# Shaping a nanobody against a PepSY domain

A leucine on a loop between helices marks this site on a PepSY domain-containing protein from Actinomycetota. The starting nanobody gathers CDR1 and CDR2 around it, lays framework valines against the next helix, and reaches an acidic patch with CDR3.

Target sequence: MEVSKKRASQLVGLSERASELCAEINGWGYRVVQRDGEDFAVTMDYRSNRINVKIKDDEVTEVTVG

Starting nanobody: EVQLQESGGGLVQAGGSLRLSCAASGSISGFDAMGWYRQAPGKQREVVAVITRRGDPSYVDSVKGRFTISRDNAKNTVYLQMNSLKPEDTAVYYCNVEIRYSTRPSEWGKGTLVTVSS

Structure prediction before any mutation:
Amino acid sequence: MEVSKKRASQLVGLSERASELCAEINGWGYRVVQRDGEDFAVTMDYRSNRINVKIKDDEVTEVTVG
Amino acid sequence: EVQLQESGGGLVQAGGSLRLSCAASGSISGFDAMGWYRQAPGKQREVVAVITRRGDPSYVDSVKGRFTISRDNAKNTVYLQMNSLKPEDTAVYYCNVEIRYSTRPSEWGKGTLVTVSS
């Protein structure tokens, strides 16, 4: 299921757990690319069905598709 | 600790409607997300619908256009309006919540049985 950028942006401000649940129900892949300022090593591929989230203080601060 | 109690299940013919309620023992205004799940005999529990603290709903494809999740913060209750019910919707329905910073997952309740006859 391709990610809707509009719907994905609505996850900003939710906790990590809540955002993961929302991704699951929409059929999206989910990965954390940064938490509390620490970047994680991730693949350099692009997937239209996956969201990448940045987390700060158990809050989603950014959502991108890929 | 917030306790959740599901109600509103029953026996209904295909094409019928039911409204499920999930009453919380405390305030739901601070929950990050609230959801409805279902478990059919011999299957794993699956998410059906979720509503975020901002009121944004999401649904699995199999129920889109037929089910509507909503919440009433004043009554500390989440609802699932189920229309155009099909036999494959037969399951025990549960609600649950996601709480920011919680290290303890919410416990599942007893659920409410929905049986849809053909």
């Amino acid at each position: 299921m391709e990610v809707s950028k509009k719907r994905a942006s609505q996850l900003v401000g939710l906790s990590e757990r809540a955002s993961e649940l929302c991704a699951e129900i929409n059929g999206w892949g989910y990965r954390v690319v940064q938490r509390d300022g620490e970047d994680f090593a991730v693949t350099m591929d692009y997937r239209s069905n996956r969201i990448n989230v940045k987390i700060k203080d158990d809050e989603v601060t950014e959502v991108t598709v890929g | 600790e917030v306790q959740l109690q599901e109600s509103g299940g029953g026996l209904v013919q295909a094409g019928g409607s039911l409204r499920l309620s999930c009453a919380a023992s405390g305030s739901i205004s601070g929950f990050d997300a609230m959801g409805w799940y279902r478990q059919a005999p011999g299957k794993q529990r699956e998410v059906v619908a979720v509503i975020t603290r901002r009121g944004d709903p999401s649904y699995v494809d199999s129920v889109k256009g037929r089910f509507t999740i909503s919440r009433d913060n004043a009554k500390n209750t989440v609802y699932l309006q189920m229309n155009s019910l099909k036999p494959e919707d037969t399951a025990v329905y549960y609600c649950n919540v996601e709480i920011r910073y919680s290290t303890r997952p919410s416990e599942w309740g007893k659920g409410t049985l929905v049986t849809v006859s053909s």

All structures and outcomes here are computed predictions, untested by experiment. Residues are numbered sequentially along each chain, not by an antibody scheme. Each round makes one change to the parent sequence, the best design so far.

## CDR2 and the target's Leu14 loop

Round 1 changes the binder's Arg54 to Leu, and predicted binding stays level. The arginine hydrogen-bonds to the target backbone at Gln10 and Val12, whereas leucine rests against Gly13 and Leu14. Nonpolar contact seems to make up for the lost bonds, but a tie leaves the parent sequence in place.

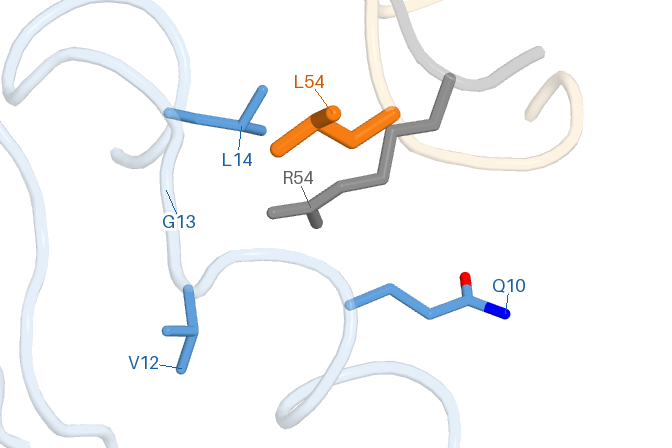
Arg54 to Leu, with the old side chain gray, the new one orange, and target Gln10, Val12, Gly13 and Leu14 blue. These views use one predicted model apiece and draw its polar contacts as dashes; a bond that most other predictions lack is treated as absent in the text.

Next door, Arg53 to Gln gives neither a better nor a poorer predicted binder. Arginine bonds to the backbone of target Gly13 and leans on Leu14, while the shorter glutamine finds no lasting partner. Those contacts appear dispensable here, or offset by gains elsewhere.

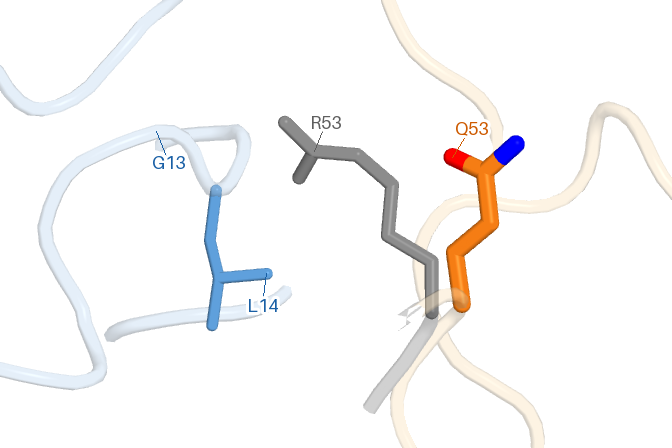
Arg53 to Gln, beside target Gly13 and Leu14.

Changing the binder's Pro57 to Ile has no clear effect on predicted stability. A backbone hydrogen bond to target Arg7 gives way to a glancing touch. New framework contacts with target Leu21 and Glu24 may compensate.

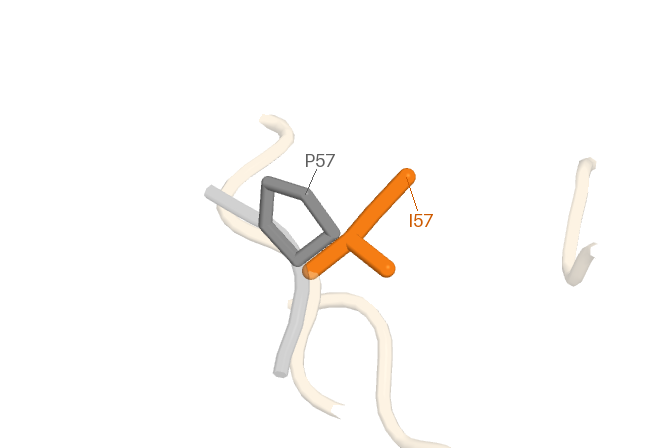
Pro57 to Ile, with no target residue near enough to show.

## Along the target's helices

In CDR3, Ser102 to Thr makes an equivalent predicted binder. Both small hydroxyl side chains only graze target Arg17, so the added methyl group probably has little to engage.

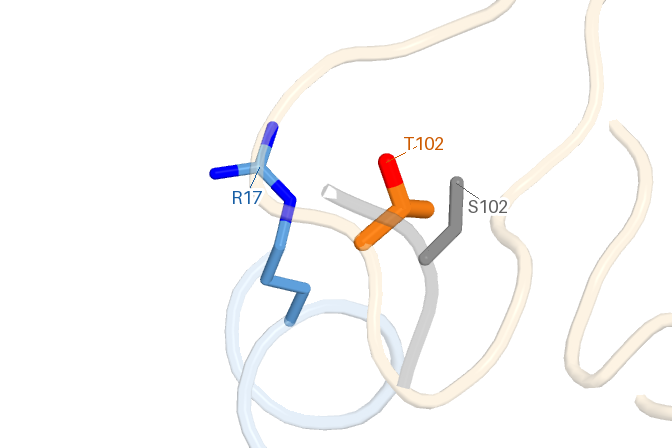
Ser102 to Thr, near target Arg17.

Round 5 changes Asp56 to Gln in CDR2 and is predicted to leave the complex about as stable. Glutamine keeps the aspartate's contact with target Gln10 and adds a hydrogen bond to it. However, binder Arg54 loses its bond to the Gln10 backbone, which may cancel the gain.

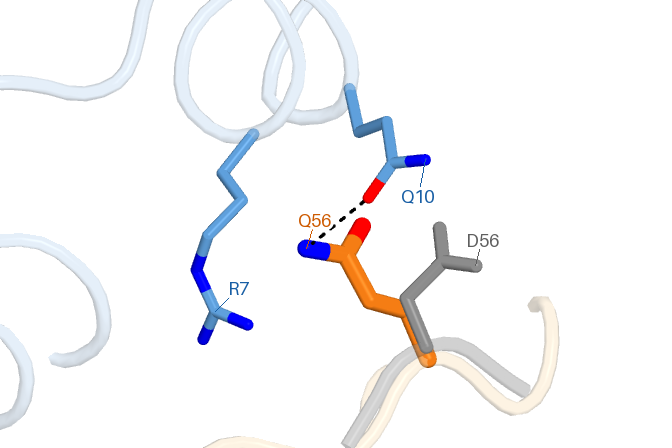
Asp56 to Gln, with target Arg7 and Gln10.

At the same position, Asp56 to Ile is predicted neither to stabilize nor to destabilize the complex. Isoleucine also lies against target Gln10. Acidic, neutral polar and hydrophobic side chains fare alike, suggesting that this contact demands no particular chemistry.

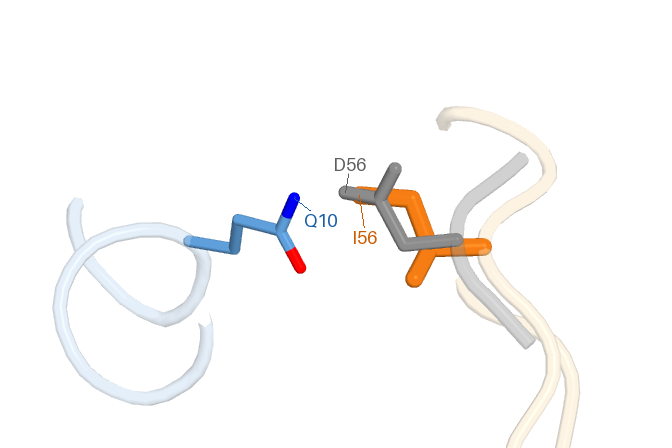
Asp56 to Ile, against target Gln10.

Further along CDR2, Ser58 to Met yields a better predicted binder. Serine touches only target Ile25, while methionine also reaches Arg7 and Cys22. Its long, flexible, nonpolar side chain plausibly fills space between the helices that serine leaves empty. Met58 joins the parent sequence.

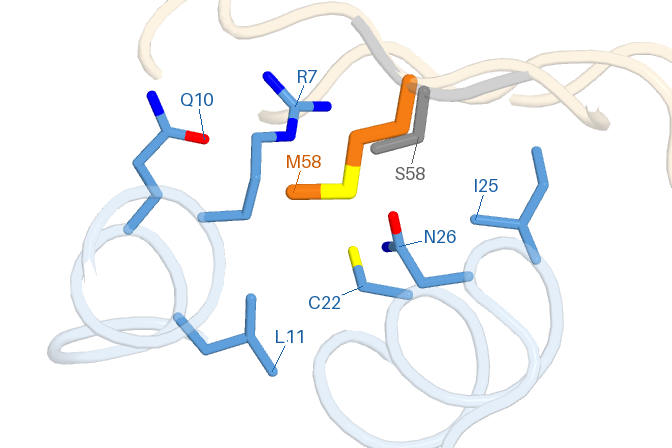
Ser58 to Met, among target residues including Arg7, Cys22 and Ile25.

## CDR1, CDR3 and the surface from Ser15 to the acidic patch

Round 8, Arg100 to Gly in CDR3, is predicted to destabilize the complex. Arginine forms a salt bridge with target Glu59, bonds to the backbone of Gly13 and Asp58, and lies against Ser15. Glycine merely brushes Ser15 and Asp58. Losing a long, positive side chain beside an acidic patch is the likely cost, and added loop flexibility may contribute. Arg100 stays.

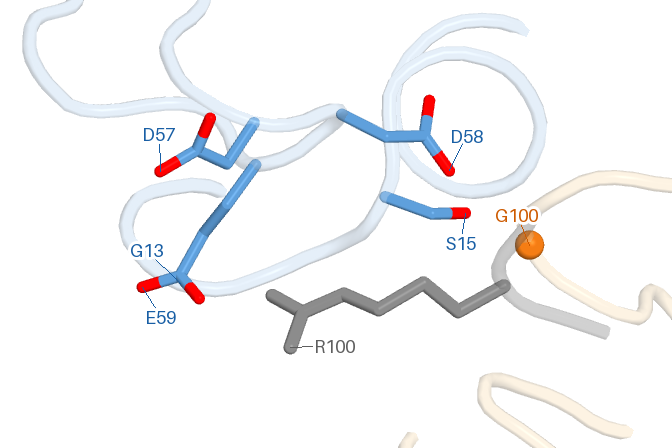
Arg100 to Gly, with target Gly13, Ser15, Asp57, Asp58 and Glu59.

With Gly30 to Leu in CDR1, the design is a comparable predicted binder. Neither residue holds a steady contact with the target, so the extra hydrophobic bulk apparently goes unused.

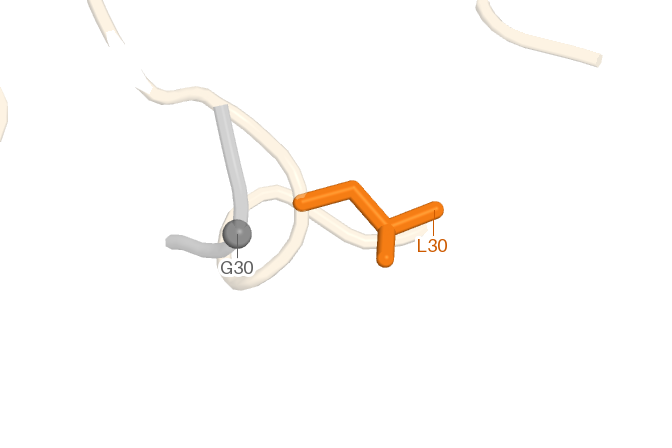
Gly30 to Leu, with no target residue close enough to draw.

Asp32 to Thr, also in CDR1, produces a poorer predicted binder and is set aside. Aspartate hydrogen-bonds to both the backbone and the side chain of target Ser15, and sits against Leu14 and Ala18. Threonine retains only the backbone bond and the Leu14 contact. A carboxylate can accept hydrogen bonds on both oxygens, which probably suits this serine better than a lone hydroxyl does.

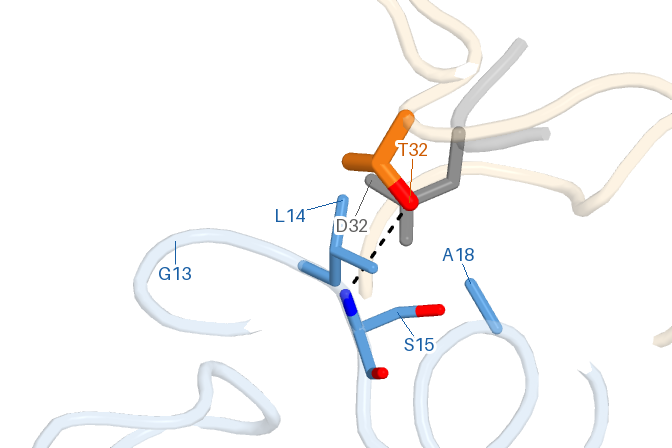
Asp32 to Thr, facing target Gly13, Leu14, Ser15 and Ala18.

The neighbouring change, Ala33 to Leu, leaves predicted stability much as it was. Leucine settles against target Ala18, which alanine hardly reaches. Meanwhile, binder Val47 and Val50 lose touch with target Leu21, and binder Glu98 with Ala18. The larger side chain seems to redistribute the packing without improving it.

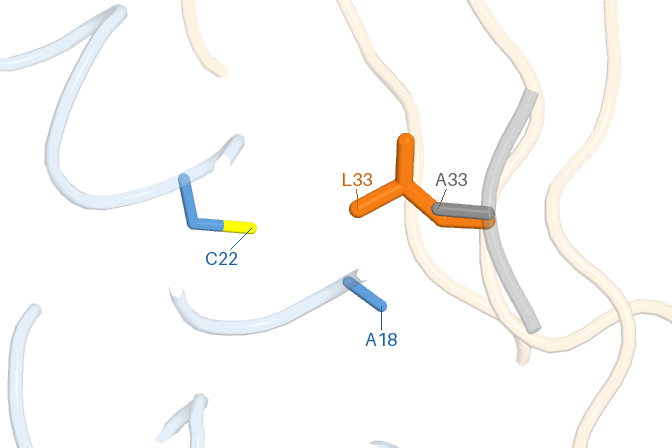
Ala33 to Leu, near target Ala18 and Cys22.

Round 12 changes the binder's Asp32 to Lys, giving a far poorer predicted binder. The nanobody can no longer be placed on the target with confidence, so no new contacts can be described. Presumably a long, positive side chain cannot replace aspartate as the hydrogen-bond acceptor for target Ser15. The parent sequence keeps Asp32.

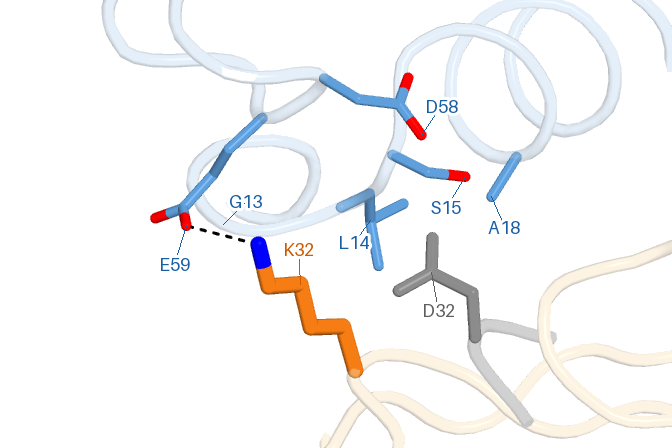
Asp32 to Lys, with target residues including Leu14, Ser15 and Ala18.

Back in CDR3, Tyr101 to Asp makes little difference to predicted binding. The ring's contacts with target Asp57 and Asp58 disappear, as does a bond to the Asp57 backbone, and a negative charge now sits near Asp58. The hydrogen bond from the binder's backbone to Asp58 survives. That may help, but the contacts do not fully explain the tolerance. Tyr101 remains.

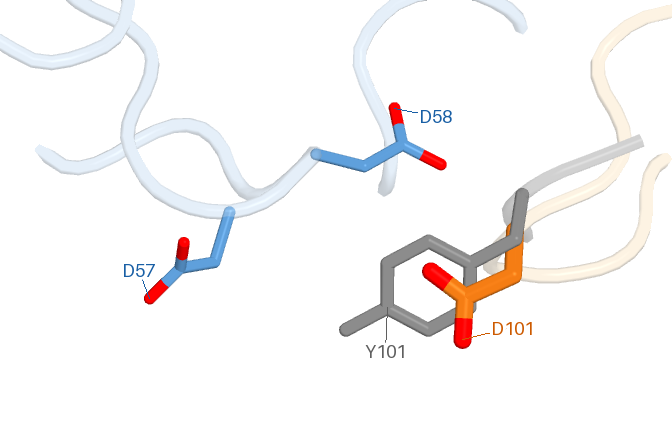
Tyr101 to Asp, beside target Asp57 and Asp58.

## CDR2 across the loop and helices

Round 14 changes the binder's Pro57 to Thr and is predicted to stabilize the complex. Both residues make the same backbone hydrogen bond to target Arg7, so the contacts offer no explanation. Simply removing proline's rigid ring seems insufficient, since isoleucine brings no gain in the earlier background. Thr57 is carried forward.

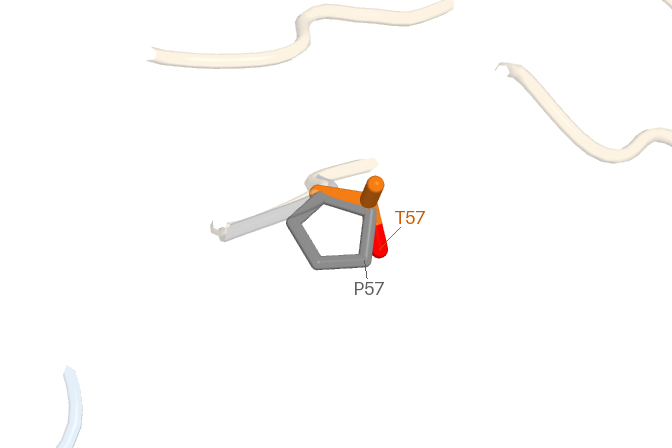
Pro57 to Thr, with no target residue within drawing distance.

A better predicted binder comes from Arg53 to Lys, which is kept. In this parent sequence, arginine only skims target Gly13. Lysine bonds to that residue's backbone and lies along Leu14, while binder Arg100 gains a salt bridge with target Asp57. Because glutamine gives up similar loop contacts without penalty in round 2, the benefit may depend on the altered CDR2 or on the added salt bridge.

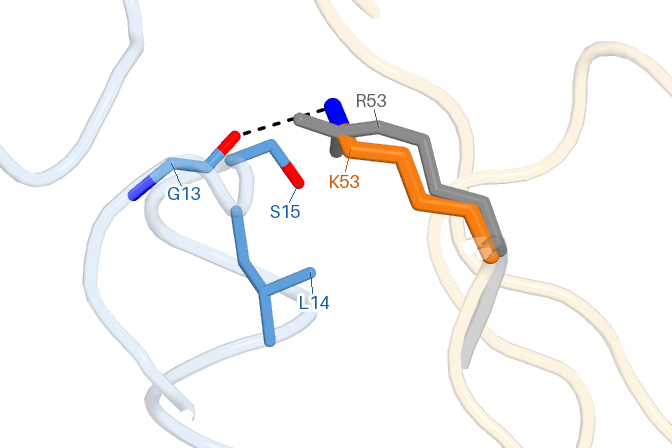
Arg53 to Lys, alongside target Gly13, Leu14 and Ser15.

Changing the binder's Arg54 to Phe is predicted to stabilize the complex. Hydrogen bonds to the target backbone at Gln10 and Val12 are traded for packing against Gly13 and Leu14. Leucine makes the same trade without benefit in round 1. A flat ring may cover the exposed backbone at glycine better, although the intervening changes could also matter. Phe54 enters the parent sequence.

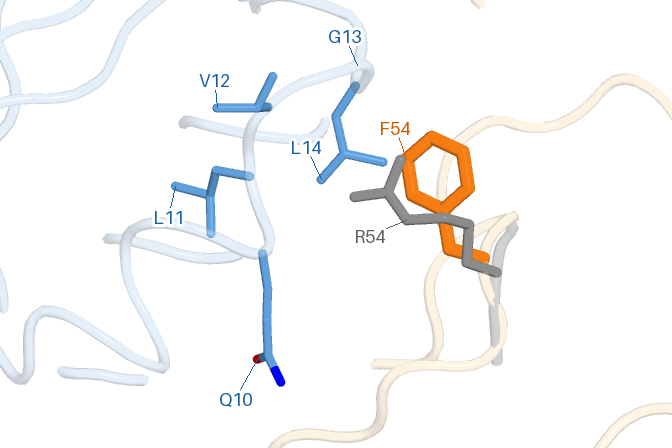
Arg54 to Phe, with the target stretch from Gln10 to Leu14.

In round 17, Met58 to Val is predicted to destabilize the complex severely. Methionine here touches target Cys22 and Ile25. Valine reaches only Ile25, and binder Val50 loses its own contact with that residue. Since serine also falls short of Cys22, reach appears to matter more than hydrophobicity alone. Met58 is retained.

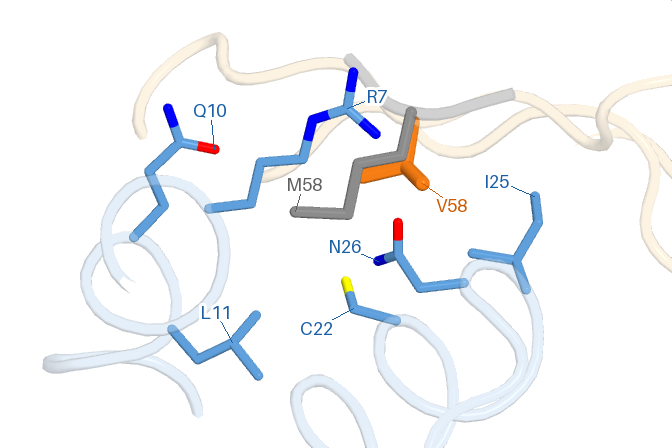
Met58 to Val, amid target residues including Arg7, Cys22 and Ile25.

## The whole interface

The best design combines Ser58 to Met, Pro57 to Thr, Arg53 to Lys and Arg54 to Phe, all in CDR2. It is a far better predicted binder than the starting nanobody, and its interface is modelled with confidence.

Final sequence: EVQLQESGGGLVQAGGSLRLSCAASGSISGFDAMGWYRQAPGKQREVVAVITKFGDTMYVDSVKGRFTISRDNAKNTVYLQMNSLKPEDTAVYYCNVEIRYSTRPSEWGKGTLVTVSS

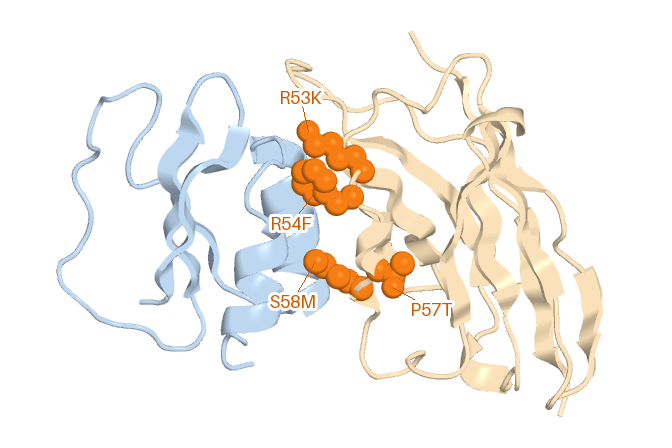
The final complex, with the target pale blue, the binder pale orange and the changed side chains as orange spheres.

Against this target, the predictions favor a binder with polar anchors: Asp32 to accept hydrogen bonds from target Ser15, and Arg100 to bring positive charge to the acidic patch. They also favor a long, flexible, nonpolar side chain at binder position 58, reaching target Cys22 and Ile25. Lysine at 53 and an aromatic ring at 54 suit the target's Gly13 and Leu14, while threonine is preferred at 57 for unclear reasons.

Binder Tyr37, Val47 and Val50 cover the helix around target Leu21 and Ile25, and binder Glu98 pairs with target Arg17, though no round tests these positions. Binder positions 30, 33, 56, 101 and 102 tolerate the changes tried without gaining from them. The predictions argue against stripping away the side chain at 100 or replacing the carboxylate at 32, and most strongly against lysine at 32 or a short, branched residue at 58.